Shaping a nanobody against an MPN domain

The target is an MPN domain-containing protein, or possibly one domain of it: MIALEEGHIDEIRQHGERDYPFECCGLMLGRFDGGRKNVVETYPISNAREEAAKRNRFLIRPEELMRGEKRAREQGLDVVGFYHSHPDDRAVPSQYDLEHAWPTYSYIVIAVEKGHAADLRSWQMESDRSRFNEEEITGGLLTPERNNHASHHHHTHAFATVRRRRI

Its site combines a loop rich in aromatic residues, a helix bearing charged side chains, and neighbouring strands and loops. The starting binder is a nanobody: QVQLVESGGGLVQAGGSLRLSCGASGTGLSIGIMGWYRQASGKQRELVASITSRGYTAYADSVKGRFTISRDNAKNTVYLQMNSLKPEDTAVYYCKAAILRGDEFSYYWGQGTQVTVSS

In silico complex, binder last:
Amino acid sequence: MIALEEGHIDEIRQHGERDYPFECCGLMLGRFDGGRKNVVETYPISNAREEAAKRNRFLIRPEELMRGEKRAREQGLDVVGFYHSHPDDRAVPSQYDLEHAWPTYSYIVIAVEKGHAADLRSWQMESDRSRFNEEEITGGLLTPERNNHASHHHHTHAFATVRRRRI
Amino acid sequence: QVQLVESGGGLVQAGGSLRLSCGASGTGLSIGIMGWYRQASGKQRELVASITSRGYTAYADSVKGRFTISRDNAKNTVYLQMNSLKPEDTAVYYCKAAILRGDEFSYYWGQGTQVTVSS
Repeated sequence: MIALEEGHIDEIRQHGERDYPFECCGLMLGRFDGGRKNVVETYPISNAREEAAKRNRFLIRPEELMRGEKRAREQGLDVVGFYHSHPDDRAVPSQYDLEHAWPTYSYIVIAVEKGHAADLRSWQMESDRSRFNEEEITGGLLTPERNNHASHHHHTHAFATVRRRRI
Repeated sequence: QVQLVESGGGLVQAGGSLRLSCGASGTGLSIGIMGWYRQASGKQRELVASITSRGYTAYADSVKGRFTISRDNAKNTVYLQMNSLKPEDTAVYYCKAAILRGDEFSYYWGQGTQVTVSS
């Protein structure tokens, strides 16, 4: 399970739209809490190389992971996962990505259809590395117990909101 | 050049214990996530345990409660304490780490160490 605030989701969506028709990517920095991951910060990474691929492919490069580890350490956080976009394709990781994933992390894929952010799903690899399983996203700021009236208002600190994906 | 070197494998009776070590050679290393994988004959390499630079640990379900991963950042070394060993734990155990040295960054695998658990 991964907890994302609406602001983090919006940042990921905007990054995917901005980089369309190319893949965007970035890190999620936060804290592990038992089997849960609580995202505190998104960390965009330039996916542009001189030969920036026109391919729609999920790829986690080792230098991006190490860069993320350094950023997380500077902020007193861990890398808890990664995100990338699929321009004009489904929010599903490829079989090619299985070789490079760590079961420890969450992998968010956002579909960007004709330049517009669409389905956003989170995935976690089995420890035997045989497949990705879809992971539940929770998030957003909720204050239902502290202010039931404000459950219809702006969120002022982190809450859990169950976000369901479409198939 | 950077190398990962595993040690501590061997033959042990079921119910026994082994401690694996994996050291990264070189100076000026910055090491991120480290982990132990294993590959039984005829199977895919699977994650056994991982440890992040901040010390968060994760384990495969098959080893939870029996295996403990730890790291010593001063020695650039990761350990796997394996207790209550079962014949099903028989495999080649590989160390993997994300390592930065200077401007070079890569994932490194060790050469592997055989663990054999007799019934």

All structures and binding effects here are computed rather than measured. Numbering is sequential along each chain and follows no antibody scheme.

At the start, binder Ile33, Tyr37, Ser50, Lys96 and Tyr107 surround target Trp102. Among the binder's complementarity-determining regions (CDRs), CDR2 reaches target Phe32 and Asp78, while CDR3 rests on the helix around target Pro62 and Met66.

Trial 1 puts proline in place of binder Ile33, and predicted binding gets far worse than for the starting design. This CDR1 isoleucine lies against target Trp102, Thr104 and Tyr105, whereas the mutant has no reliable pose. Proline has less reach and restricts the backbone, so it probably cannot fill the same space.

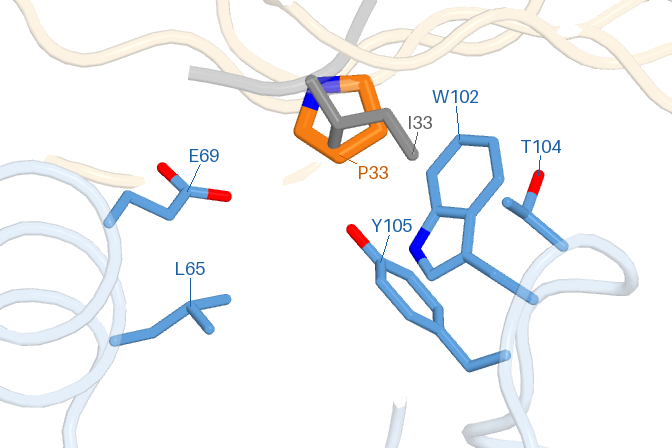
Proline (orange) in place of binder Ile33 (gray), with target Leu65, Glu69, Trp102, Thr104 and Tyr105 (blue). Here and below, any dashes link polar atoms that lie close in one sampled model; only those that persist from model to model count as bonds in the text.

In trial 2, the binder bearing alanine in place of Ser53 is predicted to perform like the running best, and is not kept. This CDR2 position loses its hydrogen bond to target Glu69 and only grazes target Asp78. Binder Phe105 also leaves target Met66, but binder Tyr56 gains a bond to the backbone of target Gly35, which may compensate.

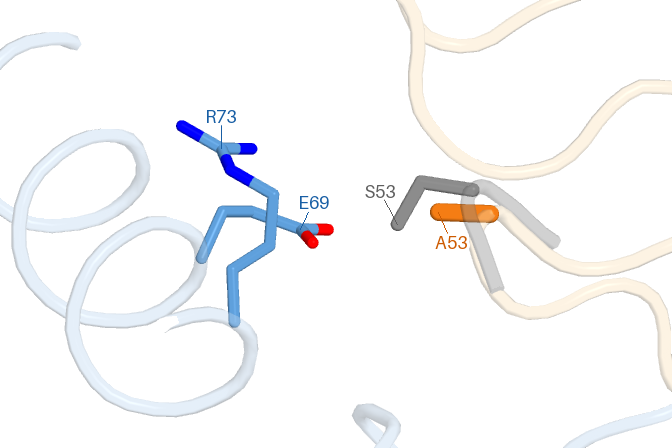
Alanine in place of binder Ser53, with target Glu69 and Arg73.

Methionine in place of binder Ile33, trial 3, is expected to be highly detrimental relative to the running best. The packing against target Trp102, Thr104 and Tyr105 gives way to an uncertain placement. Methionine is also hydrophobic, so the compact, branched shape of isoleucine may be what matters.

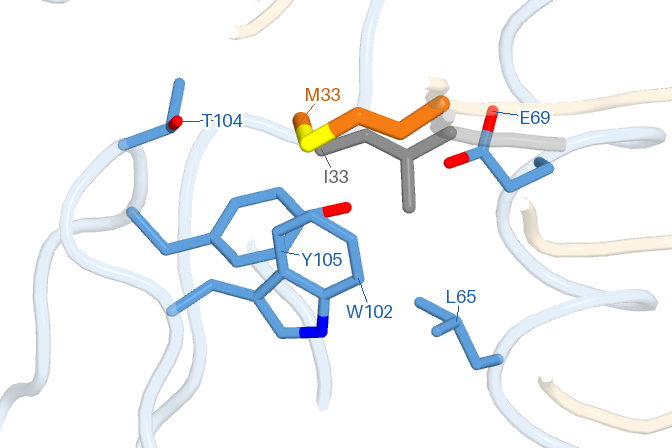
Methionine in place of binder Ile33, with target Trp102, Thr104 and Tyr105.

In trial 4, the form of the binder with tyrosine in place of Thr52 and methionine in place of Phe105 is predicted to grip far less tightly. Beforehand, the threonine hydrogen-bonds to target Asp78, and the CDR3 phenylalanine covers target Pro62, Glu63 and Met66. No dependable complex emerges afterward. Tyrosine might crowd CDR2, but either mutation could be responsible.

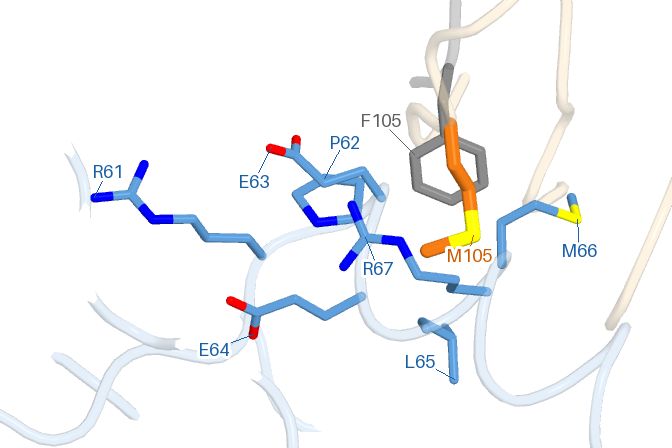
Methionine in place of binder Phe105, overlaid on the earlier pose, with target Pro62, Glu63 and Met66.

When it comes to alanine in place of binder Met34, trial 5, predicted binding gets far better, and this becomes the running best. Both side chains merely brush target Trp102, so the gain seems indirect. Binder Ser30 and the backbone of binder Ile31 now hydrogen-bond to target Arg73, and binder Thr52 settles against target Asp78. A smaller side chain may let CDR1 sit differently.

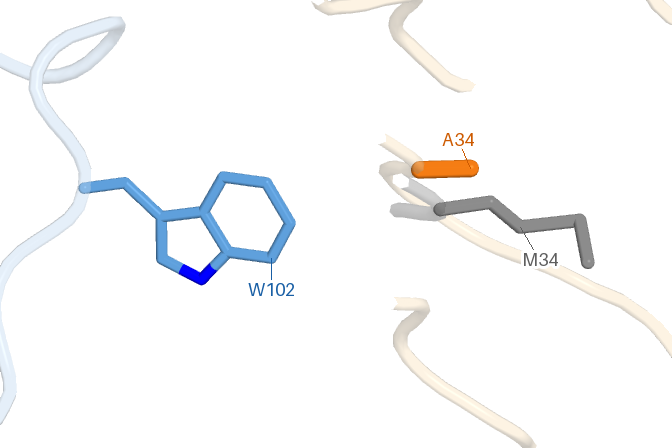
Alanine in place of binder Met34, with target Trp102.

In trial 6, the binder bearing arginine in place of Ile31 and tyrosine in place of Phe105 is predicted to outperform the running best, and both mutations carry forward. The new ring keeps target Leu65 and Met66 and trades Pro62 for Glu69, a polar neighbour that may suit its hydroxyl. The arginine hardly meets target Arg73, and both CDR1 bonds to that residue disappear. Binder Ser53 exchanges its bond to target Glu69 for a backbone bond to target Asp78. These mixed changes do not clearly explain the gain.

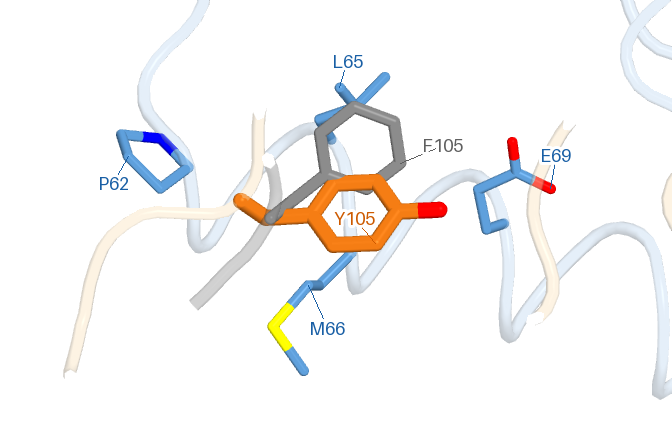
Tyrosine in place of binder Phe105, with target Pro62, Leu65, Met66 and Glu69.

Leucine in place of binder Tyr56, trial 7, is expected to be strongly detrimental to binding. In the running best, this CDR2 tyrosine leans on target Phe32 and hydrogen-bonds to the backbone of target Gly35. Leucine has neither ring nor hydroxyl, which may be why the mutant cannot be placed with confidence.

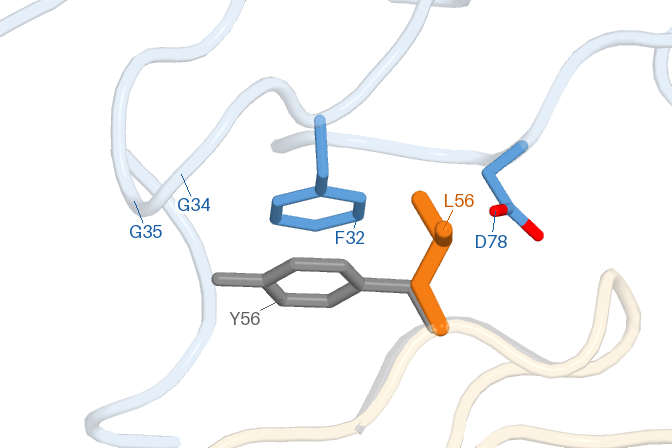
Leucine in place of binder Tyr56, overlaid on the earlier pose, with target Phe32, Gly34, Gly35 and Asp78.

With glutamate in place of Ser53 and serine in place of Tyr56, the binder of trial 8 has a far weaker modelled grip. The glutamate forms a salt bridge with target Arg73, but the serine scarcely reaches target Phe32. The pose shifts, and backbone bonds to target Asp78 and Arg129 are lost. Removing the ring is a plausible cause, given trial 7.

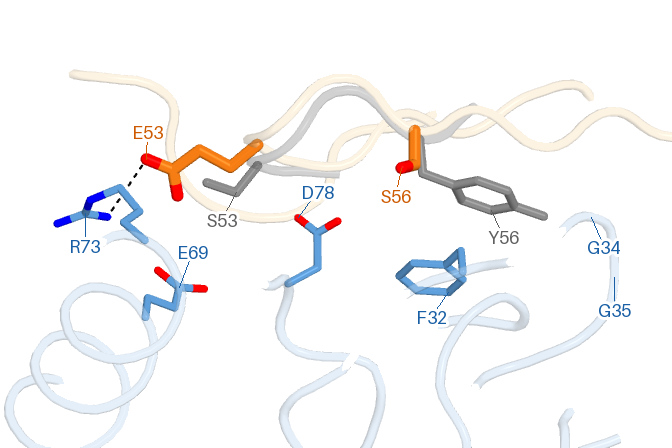
Glutamate and serine in place of binder Ser53 and Tyr56, with target Phe32, Gly35, Arg73 and Asp78.

With glutamate in place of binder Ser50, trial 9, predicted binding stays about where it was, and the serine is retained. Serine hydrogen-bonds to target Thr104, while glutamate also bonds to that residue's backbone and presses against target Trp102 and Pro103. However, binder Ile33 loses target Thr104, and binder Tyr37 and Arg45 lose target Arg129. Gains and losses appear to cancel.

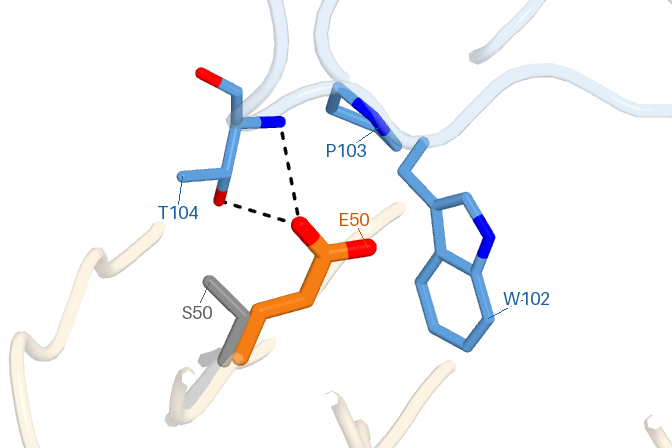
Glutamate in place of binder Ser50, with target Trp102, Pro103 and Thr104.

In trial 10, the binder bearing isoleucine in place of Arg31 and arginine in place of Tyr56 is predicted to fall far short of the running best. Position 31 goes from a marginal contact to nothing steady. Arg56 still lies on target Phe32 but bonds to its backbone instead of that of target Gly35. Binder Ser53 and Arg54 lose their backbone bonds to target Asp78, suggesting a disturbed CDR2.

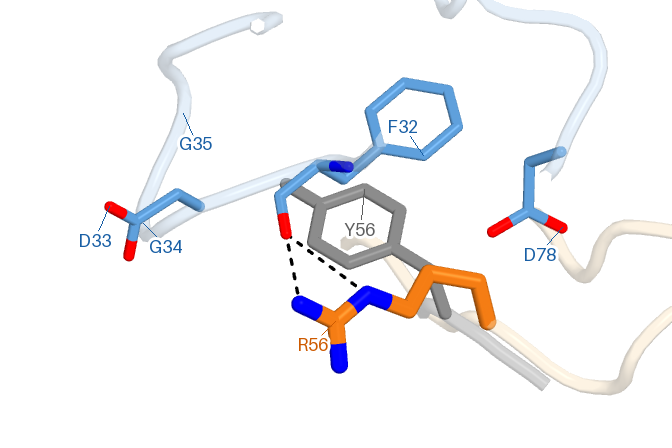
Arginine in place of binder Tyr56, with target Phe32, Gly35 and Asp78.

Trial 11, with phenylalanine in place of binder Ile33 and isoleucine in place of binder Lys96, is expected to be very detrimental. Both original side chains touch target Trp102, and the mutant finds no trustworthy pose. Added bulk at one position or lost reach at the other could spoil the fit around that ring.

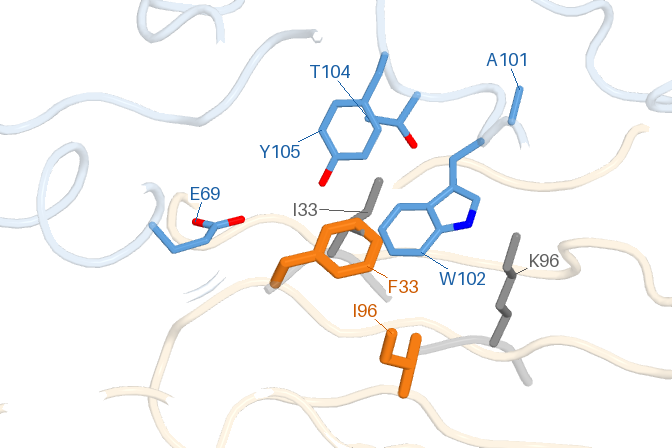
Phenylalanine and isoleucine in place of binder Ile33 and Lys96, with target Ala101, Trp102, Thr104 and Tyr105.

In trial 12, the form of the binder with glycine in place of Arg54 and arginine in place of Tyr105 is predicted to grip more tightly, and becomes the running best. Glycine gives up packing on target Gly76, Leu77 and Asp78 but keeps the backbone bond to Asp78. Arg105 gives up the helix packing and only skims target Pro62 and His100. Meanwhile, binder Ser53 trades target Asp78 for Glu69 and a hydrogen bond to Arg73, and binder Tyr56 reaches target Thr104. Glycine's flexibility may help CDR2 settle, though neither mutation is tested alone.

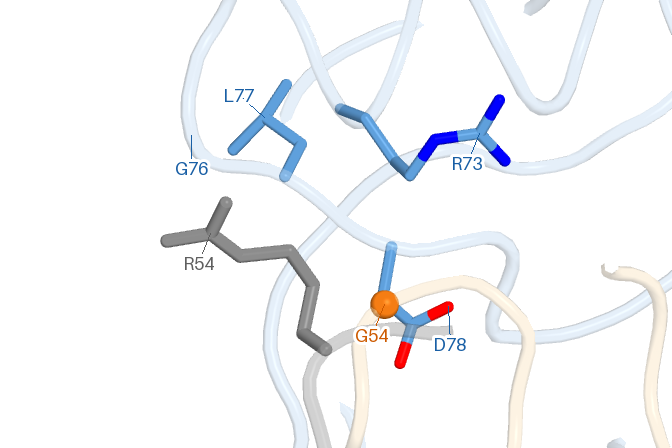
Glycine in place of binder Arg54, with target Arg73, Gly76, Leu77 and Asp78.

When it comes to leucine in place of binder Arg31 and arginine in place of binder Gly54, trial 13, predicted binding gets far worse. In the running best, Arg31 rests against target Arg73 despite their like charges, and Gly54 bonds to target Asp78. The mutant has no convincing pose. Earlier designs tolerate both Arg54 and a hydrophobic residue at 31, so the contacts leave this large loss unexplained.

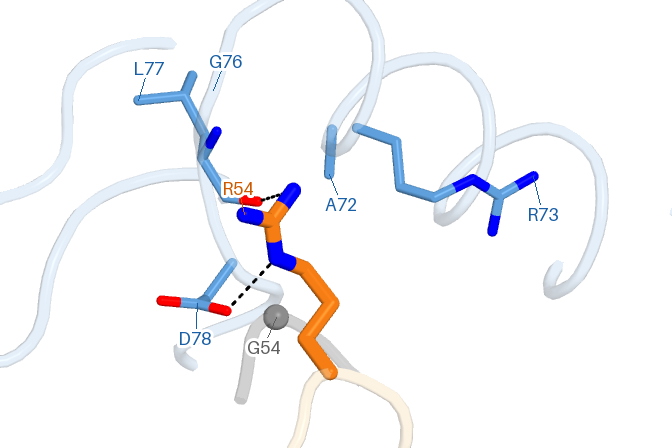
Arginine in place of binder Gly54, with target Arg73, Gly76, Leu77 and Asp78.

In trial 14, the binder bearing serine in place of Asp103 is predicted to perform like the running best, and is not adopted. This CDR3 aspartate only grazes target Pro62, and serine makes no lasting contact, so there seems little to gain or lose.

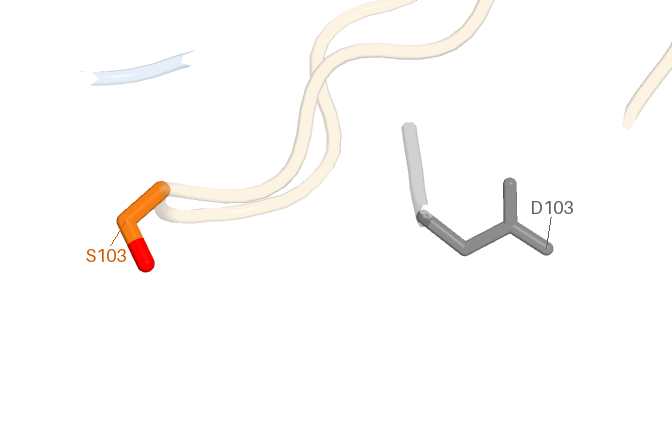
Serine in place of binder Asp103, with the earlier binder overlaid on the new pose and no target residue near enough to draw.

Tyrosine in place of binder Gly35 with phenylalanine in place of binder Lys96, trial 15, is expected to be highly detrimental. Where glycine hardly meets the target, tyrosine contacts target Pro103 and bonds to its backbone. Phenylalanine, however, loses lysine's bond to the backbone of target Ala101 and its packing on Trp102. The pose moves, and binder Ile33 and Tyr37 also leave that tryptophan, perhaps displaced by the added rings.

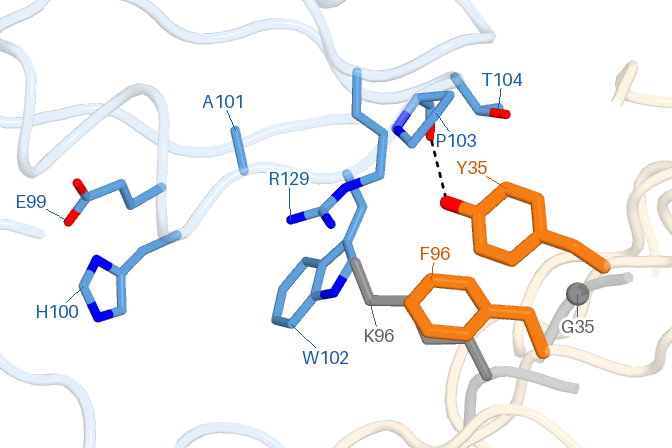
Tyrosine and phenylalanine in place of binder Gly35 and Lys96, with target Ala101, Trp102, Pro103 and Arg129.

The best design overall comes from trial 12. It carries Arg31, Ala34, Gly54 and Arg105, and is predicted to bind far better than the start: QVQLVESGGGLVQAGGSLRLSCGASGTGLSRGIAGWYRQASGKQRELVASITSGGYTAYADSVKGRFTISRDNAKNTVYLQMNSLKPEDTAVYYCKAAILRGDERSYYWGQGTQVTVSS

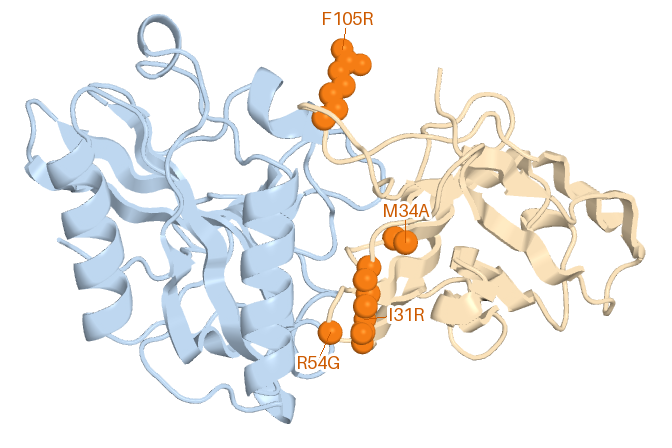
The final complex, with the target pale blue, the binder pale orange, and side chains that differ from the start as orange spheres.

The predictions favor a binder that holds target Trp102 among a branched hydrophobic residue at 33, tyrosines at 37 and 107, and a long, slender lysine at 96. Framework Leu47 adds a backbone bond to target Ser127, and CDR3 Glu104 a salt bridge to target Arg49, though neither is varied. In CDR2, the favored design has an aromatic ring with a hydroxyl at 56, facing target Phe32 and Gly35, and small residues at 52 to 54 that hydrogen-bond to target Asp78 and Arg73. Alanine at binder position 34 is the one gain traced to a single mutation; the other retained mutations are supported only as pairs.

Binder positions 50, 53 and 103 tolerate the single mutations tried, and 105 need not be aromatic. The predictions argue against replacing binder Ile33 or Tyr56, adding bulky rings around target Trp102, and accepting a new salt bridge or hydrogen bond at the cost of a shifted pose.